Reading an antibody interface with a CSD domain-containing protein

The target is a CSD domain-containing protein, with this sequence: MSTGKVKFFNQTKGFGFIIEDESNTEYFVHSTGLIDNIDEGDSVEFELVEGRKGMIAGEVKKVS

The starting binder is an antibody Fv, with these chains: VH: QVQLVESGGGVVQPGRSLRLSCAASGFTFSKYAMHWVRQAPGKGLEWVAVILARKSKKYSVDSVKGRFTISRDNSKNTLFLQMNSLRAEDTAVYYCAKDIDSYYDQVGMDVWGQGTTVTVSS VL: QSVLTQPPSVSAAPGQKVTISCSGSSSNLRYRAVSWYQQLPGTAPKLLIYDNDERPSGIPDRFSGSKSGTSTTLGITGLQTGDEADYYCGTLENRTRNWVFGGGTKLTVL

Predicted starting complex, target first:
């Protein structure tokens, strides 16, 4: 399990990016990978899952 | 040509079990999430369960949790629904359905079988 | 429990246009894509629209989808008697990862 901050989430297109806290790696997130609704600046926890071009964020939840 | 064929339906008494199968062909079965959806007579569609392609994670509607188990055998291109402790309200046509996307799970269901009928009655 | 509300029925004459609404009672639809399904009498459902407005191969362009906020619509133009069917919207639910369908809309072509 990873933690990070939402860089952005485009509601119309259904995707965004999350910056992982420890590595500063950007991970793509598709709307189907969301547990909670997310917006720019939200702190999240997530799983890394295999996507088409490498690892992406899945099971994305907001943290308080 | 993508095809899904359900089997294993029948008439059973409450409290009994049934195992449904869905034979898949025409696509790389292991890459797609697979769903079970049911429809009681004269009613709308009710989603029952999904098994994802990645890590075989499973989700199901609350009314079947603890009683139904979705599973898959990728070597046989077969989806299963084990239905235990059947109740009268489980009476329905059961469809298997393929998720449309091989990279994102739970996008939508593009191919459906013709269904198998389960009747639970005394 | 369904988070998607559809009118129980709609009707229009052959050749006309009809729209079928699907709305959520939560903010879920703002972040989730909607798909639409046609169920002709006695048959399995058929996917008409996914990702709010995309048509799978073989679906004619007289079927269209759109989404605005928490509300989505299916549009059907050039209505034919063969379009009489039940229509369902579906989406992925927040928190549970369960799929949900709307209650369905019966389309009558008069």

The site spans target strand residues such as F9, F28, H30 and E47, a short helix from S31 to G33, and loops that include L34 through D39. At the start, heavy-chain Y103 and Y104 rest against the target, while light-chain loops line the stretch from target S31 to D39. Numbering is sequential along each chain. All structures here are computed, so every binding effect is a prediction rather than a measurement. Each variant is compared with the parent sequence, meaning the best design up to that point.

Q: What does light-chain S27->T do in CDR-L1?

A: Predicted affinity is essentially unchanged, and the parent sequence stays. Serine only grazes target N37, and threonine does the same. The added methyl group seems to find little to gain or disturb at this edge of the interface.

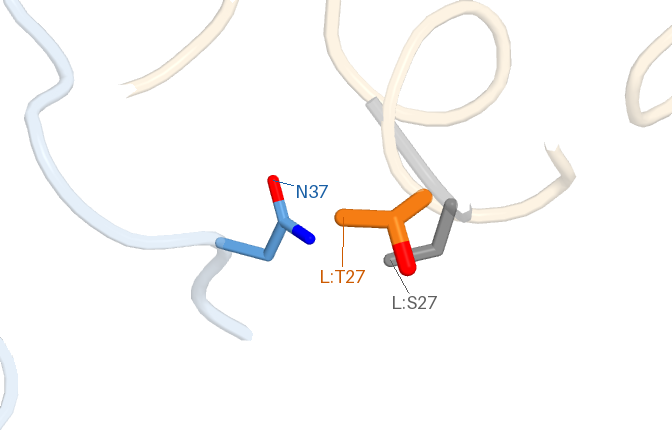
Light-chain S27->T near target N37, with the old side chain in gray, the new one in orange and the target in blue. Here and below, any dashes link polar atoms that lie close in one sampled model; the description keeps to bonds found in a majority of the models.

Q: How does light-chain R95->G fare in CDR-L3?

A: It is predicted to stabilize the complex, and this variant becomes the parent sequence. Position 95 hydrogen-bonds to target I35 backbone to backbone, which glycine can do as well as arginine. Around it, light-chain R32 and N94 gain hydrogen bonds to the backbones of target I35 and N37, respectively. Light-chain R97 loses its bond to the target L34 backbone but comes to rest against target E59. Glycine's flexibility may let the loop settle more comfortably.

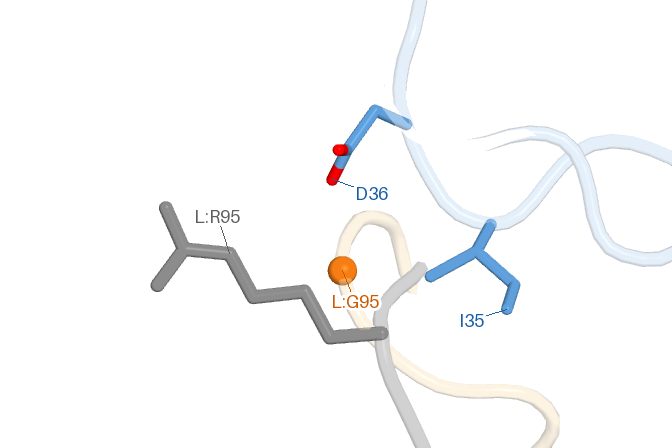
Light-chain R95->G beside target I35 and D36.

Q: What happens with heavy-chain Q106->P in CDR-H3?

A: Predicted affinity is much lower, so glutamine stays. It makes only glancing contact with target T32, and the proline variant cannot be placed reliably on the target. Proline restricts the backbone and removes its amide hydrogen, so a distorted loop is a plausible cause.

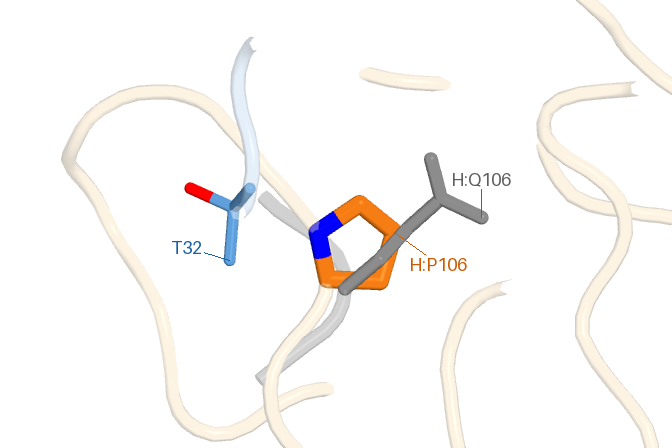
Heavy-chain Q106->P, laid onto the earlier design's pose, near target T32.

Q: And its neighbor, heavy-chain D105->L?

A: This substitution is expected to reduce affinity sharply and is dropped. Aspartate merely brushes target T32, and the modeled position of the leucine variant is uncertain. The contacts do not explain so large a loss, although a small, charged side chain might help shape CDR-H3.

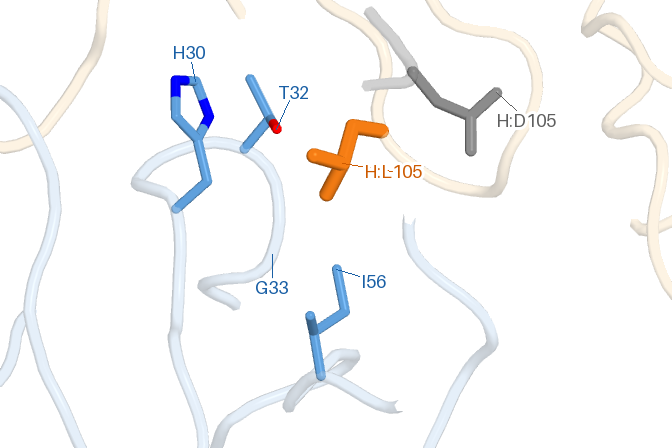
Heavy-chain D105->L with target H30, T32, G33 and I56.

Q: What follows from heavy-chain Y104->A in the same loop?

A: It is predicted to destabilize the complex severely, and tyrosine is retained. The tyrosine ring lies against target F28 and H30, an aromatic patch suited to a broad, flat partner. No dependable arrangement emerges for the variant, but alanine is presumably too small to cover that surface.

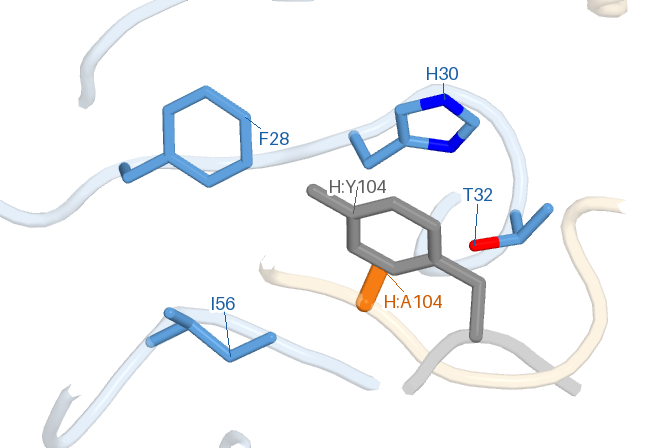
Heavy-chain Y104->A with target F28, H30, T32 and I56.

Q: Suppose we make heavy-chain Y104->F instead?

A: Predicted affinity is about the same, and the parent sequence keeps tyrosine. Phenylalanine preserves the packing against target F28 and H30, although light-chain R97 slips off target E59. This suggests that the ring does the work at position 104 and the hydroxyl adds little.

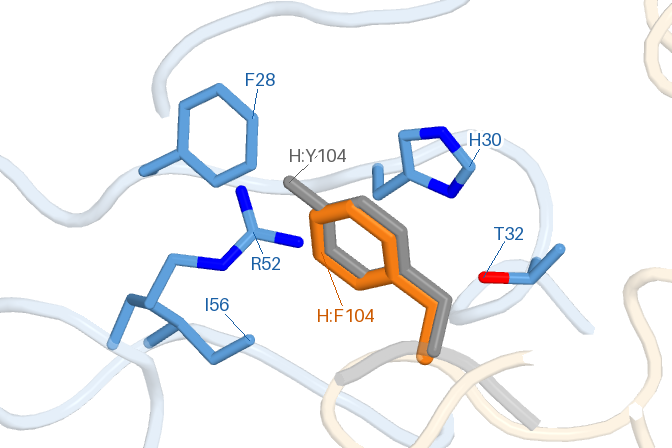
Heavy-chain Y104->F among target F28, H30, T32, R52 and I56.

Q: What is the effect of light-chain R32->Q in CDR-L1?

A: Predicted affinity is lower, so arginine remains. It lies along target L34 and hydrogen-bonds to the backbone of target S31, L34 and I35. The variant's own contacts are uncertain, but glutamine is shorter and has fewer hydrogen-bond donors, so it probably cannot span the same stretch.

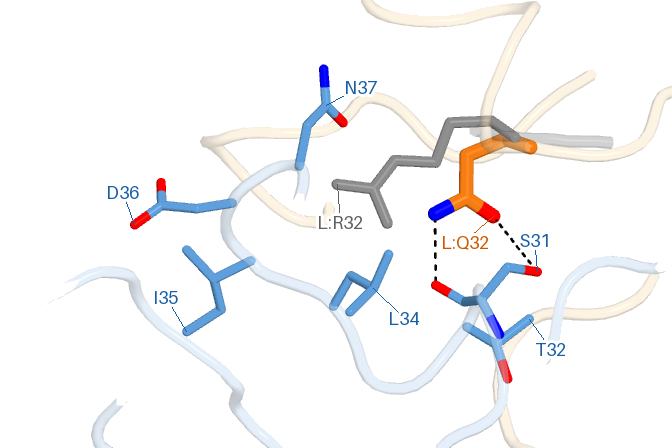
Light-chain R32->Q beside target S31, T32 and L34 through N37.

Q: What about heavy-chain I100->T in CDR-H3?

A: It is expected to reduce affinity and is not carried forward. Neither residue touches the target consistently. Elsewhere, heavy-chain D101 gains a salt bridge with target R52, while light-chain R97 loses its packing against target E59. These mixed changes offer no clear explanation; isoleucine may support the loop from within.

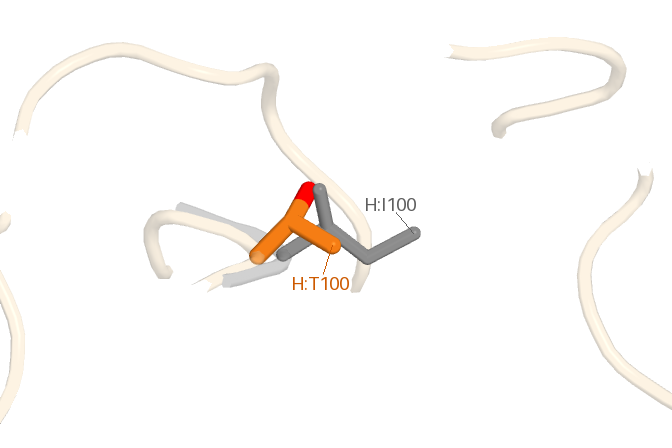
Heavy-chain I100->T, with no target residue close enough to be drawn.

Q: How does light-chain Y31->F, in CDR-L1, compare with the parent sequence?

A: It is predicted to destabilize the complex, so tyrosine stays. Tyrosine nestles against target F9, Q11, N37 and D39 and hydrogen-bonds to Q11 and D39. Phenylalanine keeps most of the packing but gives up those bonds and the D39 contact. Here, unlike at heavy-chain 104, the hydroxyl appears to matter because it has polar partners.

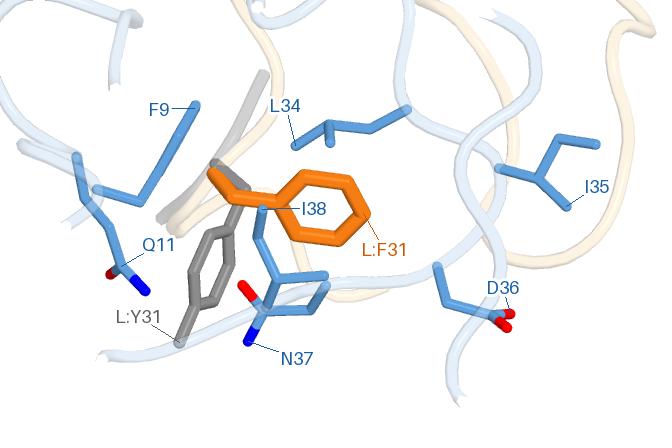
Light-chain Y31->F with target F9, Q11 and L34 through I38.

Q: What comes of the charge reversal light-chain E93->K in CDR-L3?

A: Predicted affinity is higher, and K93 joins G95 in the parent sequence. Neither glutamate nor lysine holds a steady contact with the target, and light-chain R32 actually loses its bonds to the backbone of target S31 and L34. Direct contacts therefore do not account for the gain. The target is acidic overall, so longer-range electrostatic attraction is one possibility.

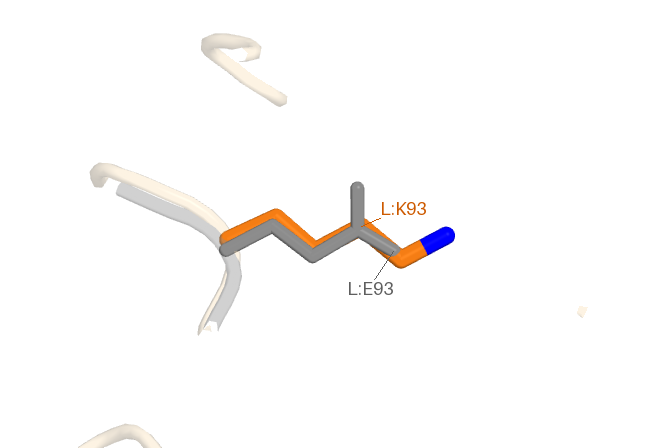
Light-chain E93->K, with no target residue near enough to appear.

Q: How does heavy-chain D105->L behave in this new parent sequence?

A: Once again predicted affinity is far lower, and aspartate is kept. This time leucine can be seen packing against target T32 and I56, where aspartate only skims T32. However, heavy-chain Y104 loses contact with target F28, heavy-chain K55 loses a salt bridge with target E47, and heavy-chain K57 leaves target E59. Leucine seems to win local contact at the expense of the wider fit.

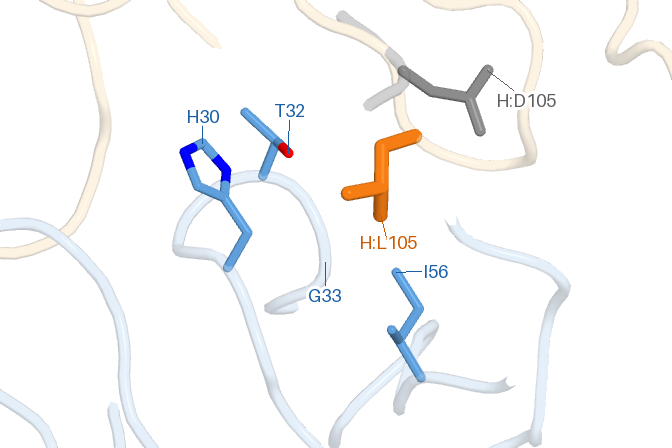
Heavy-chain D105->L beside target H30, T32, G33 and I56.

Q: What does light-chain R97->G do in CDR-L3?

A: It is expected to reduce affinity greatly and is set aside. In the parent sequence, this arginine hydrogen-bonds to the target T32 backbone, leans on target I35 and E59, and forms a salt bridge with E59. Glycine retains only a faint touch on I35. Light-chain R32 and N94 pick up hydrogen bonds, apparently without making up the loss. Compare position 95, where the contact runs through the backbone and survives removal of the side chain.

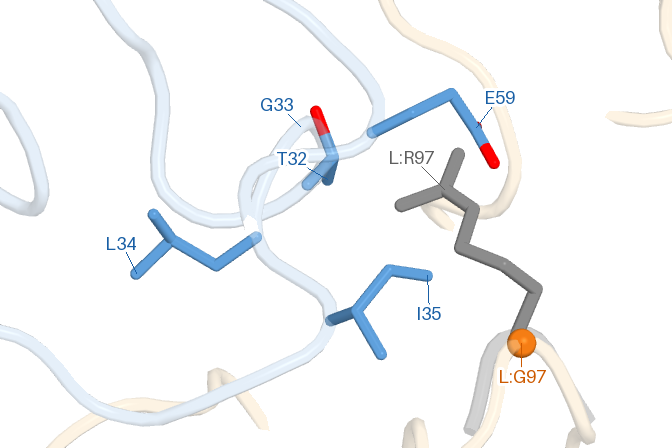
Light-chain R97->G with target T32 through I35 and E59.

Q: Back in CDR-L1, what happens with light-chain Y31->E?

A: Predicted affinity is lower, and the parent sequence stands. Glutamate still meets target F9, Q11 and N37, and it adds contact with target L34 and a bond to the target I38 backbone. But tyrosine's hydrogen bonds to Q11 and D39 disappear, and a negative charge now sits near D39, even as light-chain R30 gains a salt bridge to that target residue. Phenylalanine lacks the same bonds, suggesting a shared cause, to which repulsion may add here.

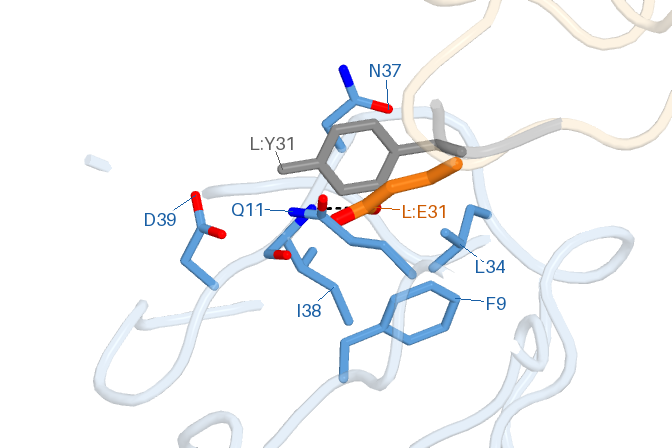
Light-chain Y31->E among target F9, Q11, L34, N37 and I38.

Q: Turning to CDR-H2, how does heavy-chain K57->Y fare?

A: It is predicted to destabilize the complex strongly, so lysine remains. Lysine forms a salt bridge with target E47 and rests against target E59. Tyrosine keeps only the E59 contact, and several light-chain contacts also shift. The likeliest reading is that a neutral ring cannot replace a positive charge facing this acidic patch.

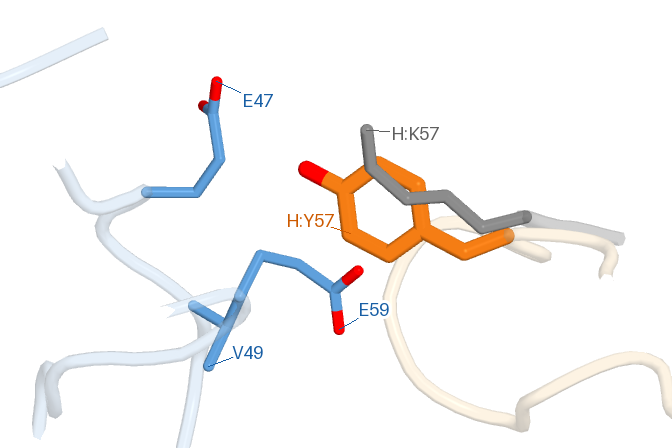
Heavy-chain K57->Y near target E47, V49 and E59.

Q: What if CDR-H3 carries heavy-chain Y104->Q?

A: Predicted affinity is much lower, and tyrosine holds its place. Glutamine touches and hydrogen-bonds to target H30 and adds a backbone hydrogen bond to target T32, but the packing against target F28 is gone. Heavy-chain K57 and light-chain R97 also stop packing against target E59, though K57 gains a salt bridge to it. Together with the alanine and phenylalanine variants, this points to a need for an aromatic ring.

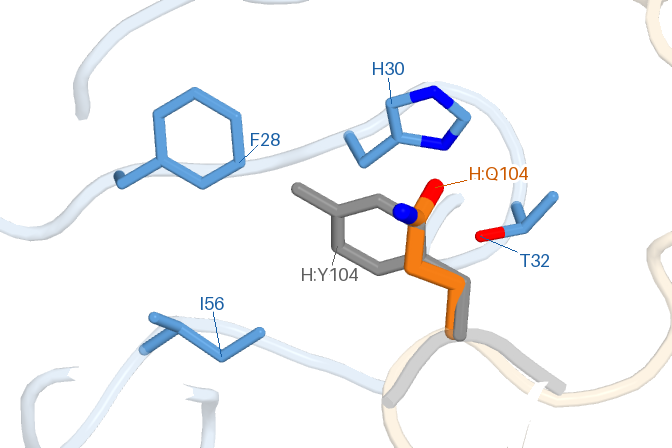
Heavy-chain Y104->Q with target F28, H30, T32 and I56.

Q: What is the result of heavy-chain K55->N in CDR-H2?

A: It is expected to enhance affinity, and N55 enters the parent sequence. Lysine's salt bridge with target E47 gives way to hydrogen bonds from asparagine to target E47 and E59, while heavy-chain K57 loses its packing against E59. A short amide may fit between these carboxylates with less loss of flexibility, while K57 still supplies a positive charge.

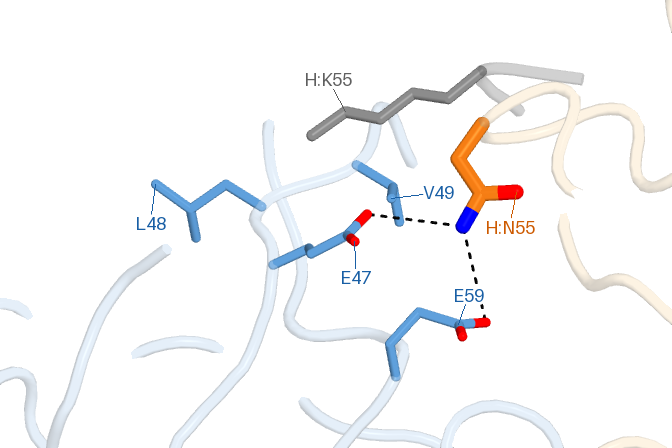
Heavy-chain K55->N beside target E47, L48, V49 and E59.

Q: How does the complex respond to light-chain R32->V?

A: Predicted affinity is far lower, so arginine stays. At this stage it lies against target L34 and hydrogen-bonds to target N37 and the I35 backbone, whereas valine scarcely reaches target S31. Light-chain Y31 also loses its bonds to target Q11 and D39, and heavy-chain N55 its bond to target E47. As with glutamine, reduced reach and hydrogen-bonding capacity are the probable causes.

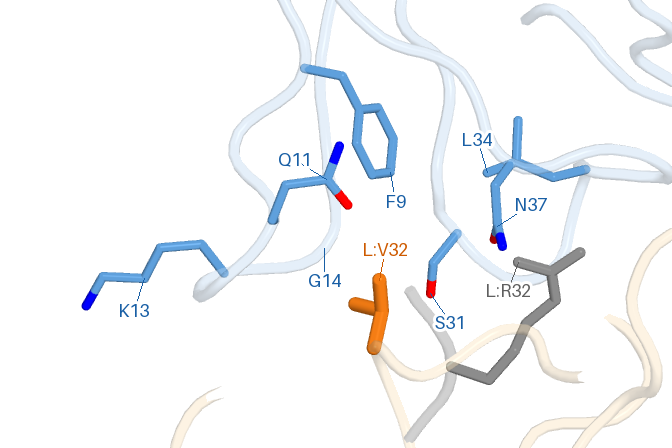
Light-chain R32->V with target residues including F9, Q11, S31, L34 and N37.

Q: What about heavy-chain R54->G in CDR-H2?

A: This substitution is predicted to destabilize the complex greatly and is not adopted. Arginine lies against target V49, while glycine makes no lasting contact. Heavy-chain N55 loses its bond to target E59, although heavy-chain K57 regains packing there. Arginine's long side chain may cover the nonpolar valine, and glycine may also loosen the loop.

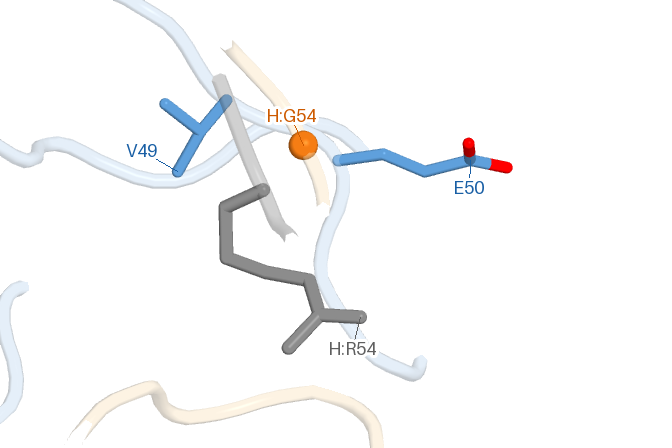
Heavy-chain R54->G near target V49 and E50.

The best design in the series carries light-chain R95->G + light-chain E93->K + heavy-chain K55->N. Its predicted affinity is much higher than that of the start, and its interface is modeled with confidence. Its sequence is: VH: QVQLVESGGGVVQPGRSLRLSCAASGFTFSKYAMHWVRQAPGKGLEWVAVILARNSKKYSVDSVKGRFTISRDNSKNTLFLQMNSLRAEDTAVYYCAKDIDSYYDQVGMDVWGQGTTVTVSS VL: QSVLTQPPSVSAAPGQKVTISCSGSSSNLRYRAVSWYQQLPGTAPKLLIYDNDERPSGIPDRFSGSKSGTSTTLGITGLQTGDEADYYCGTLKNGTRNWVFGGGTKLTVL

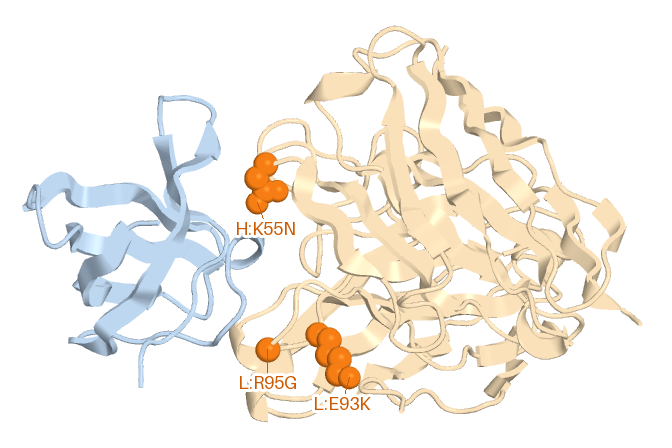
The whole final complex, with the target in pale blue, the binder in pale orange and the side chains that differ from the start as orange spheres.

So what does this target want from a binder? On the heavy chain, the predictions favor an aromatic ring at 104, either tyrosine or phenylalanine, against target F28 and H30. Facing target E47, V49 and E59, they favor a long arginine at 54, a short hydrogen-bonding amide at 55 and a positive lysine at 57.

On the light chain, they favor tyrosine with its hydroxyl at 31, for target Q11 and D39, and arginines at 32 and 97 that reach the target backbone between T32 and I35. Glycine suits 95, where the backbone makes the contact, and lysine is preferred over glutamate at 93.

The predictions argue against shortening the arginines at heavy-chain 54 and light-chain 32 and 97, placing an acid beside target D39, or trading aromatic packing for polar contacts. They also favor keeping heavy-chain I100, D105 and Q106, where the tested substitutions lower predicted affinity even though the original residues touch the target little or not at all.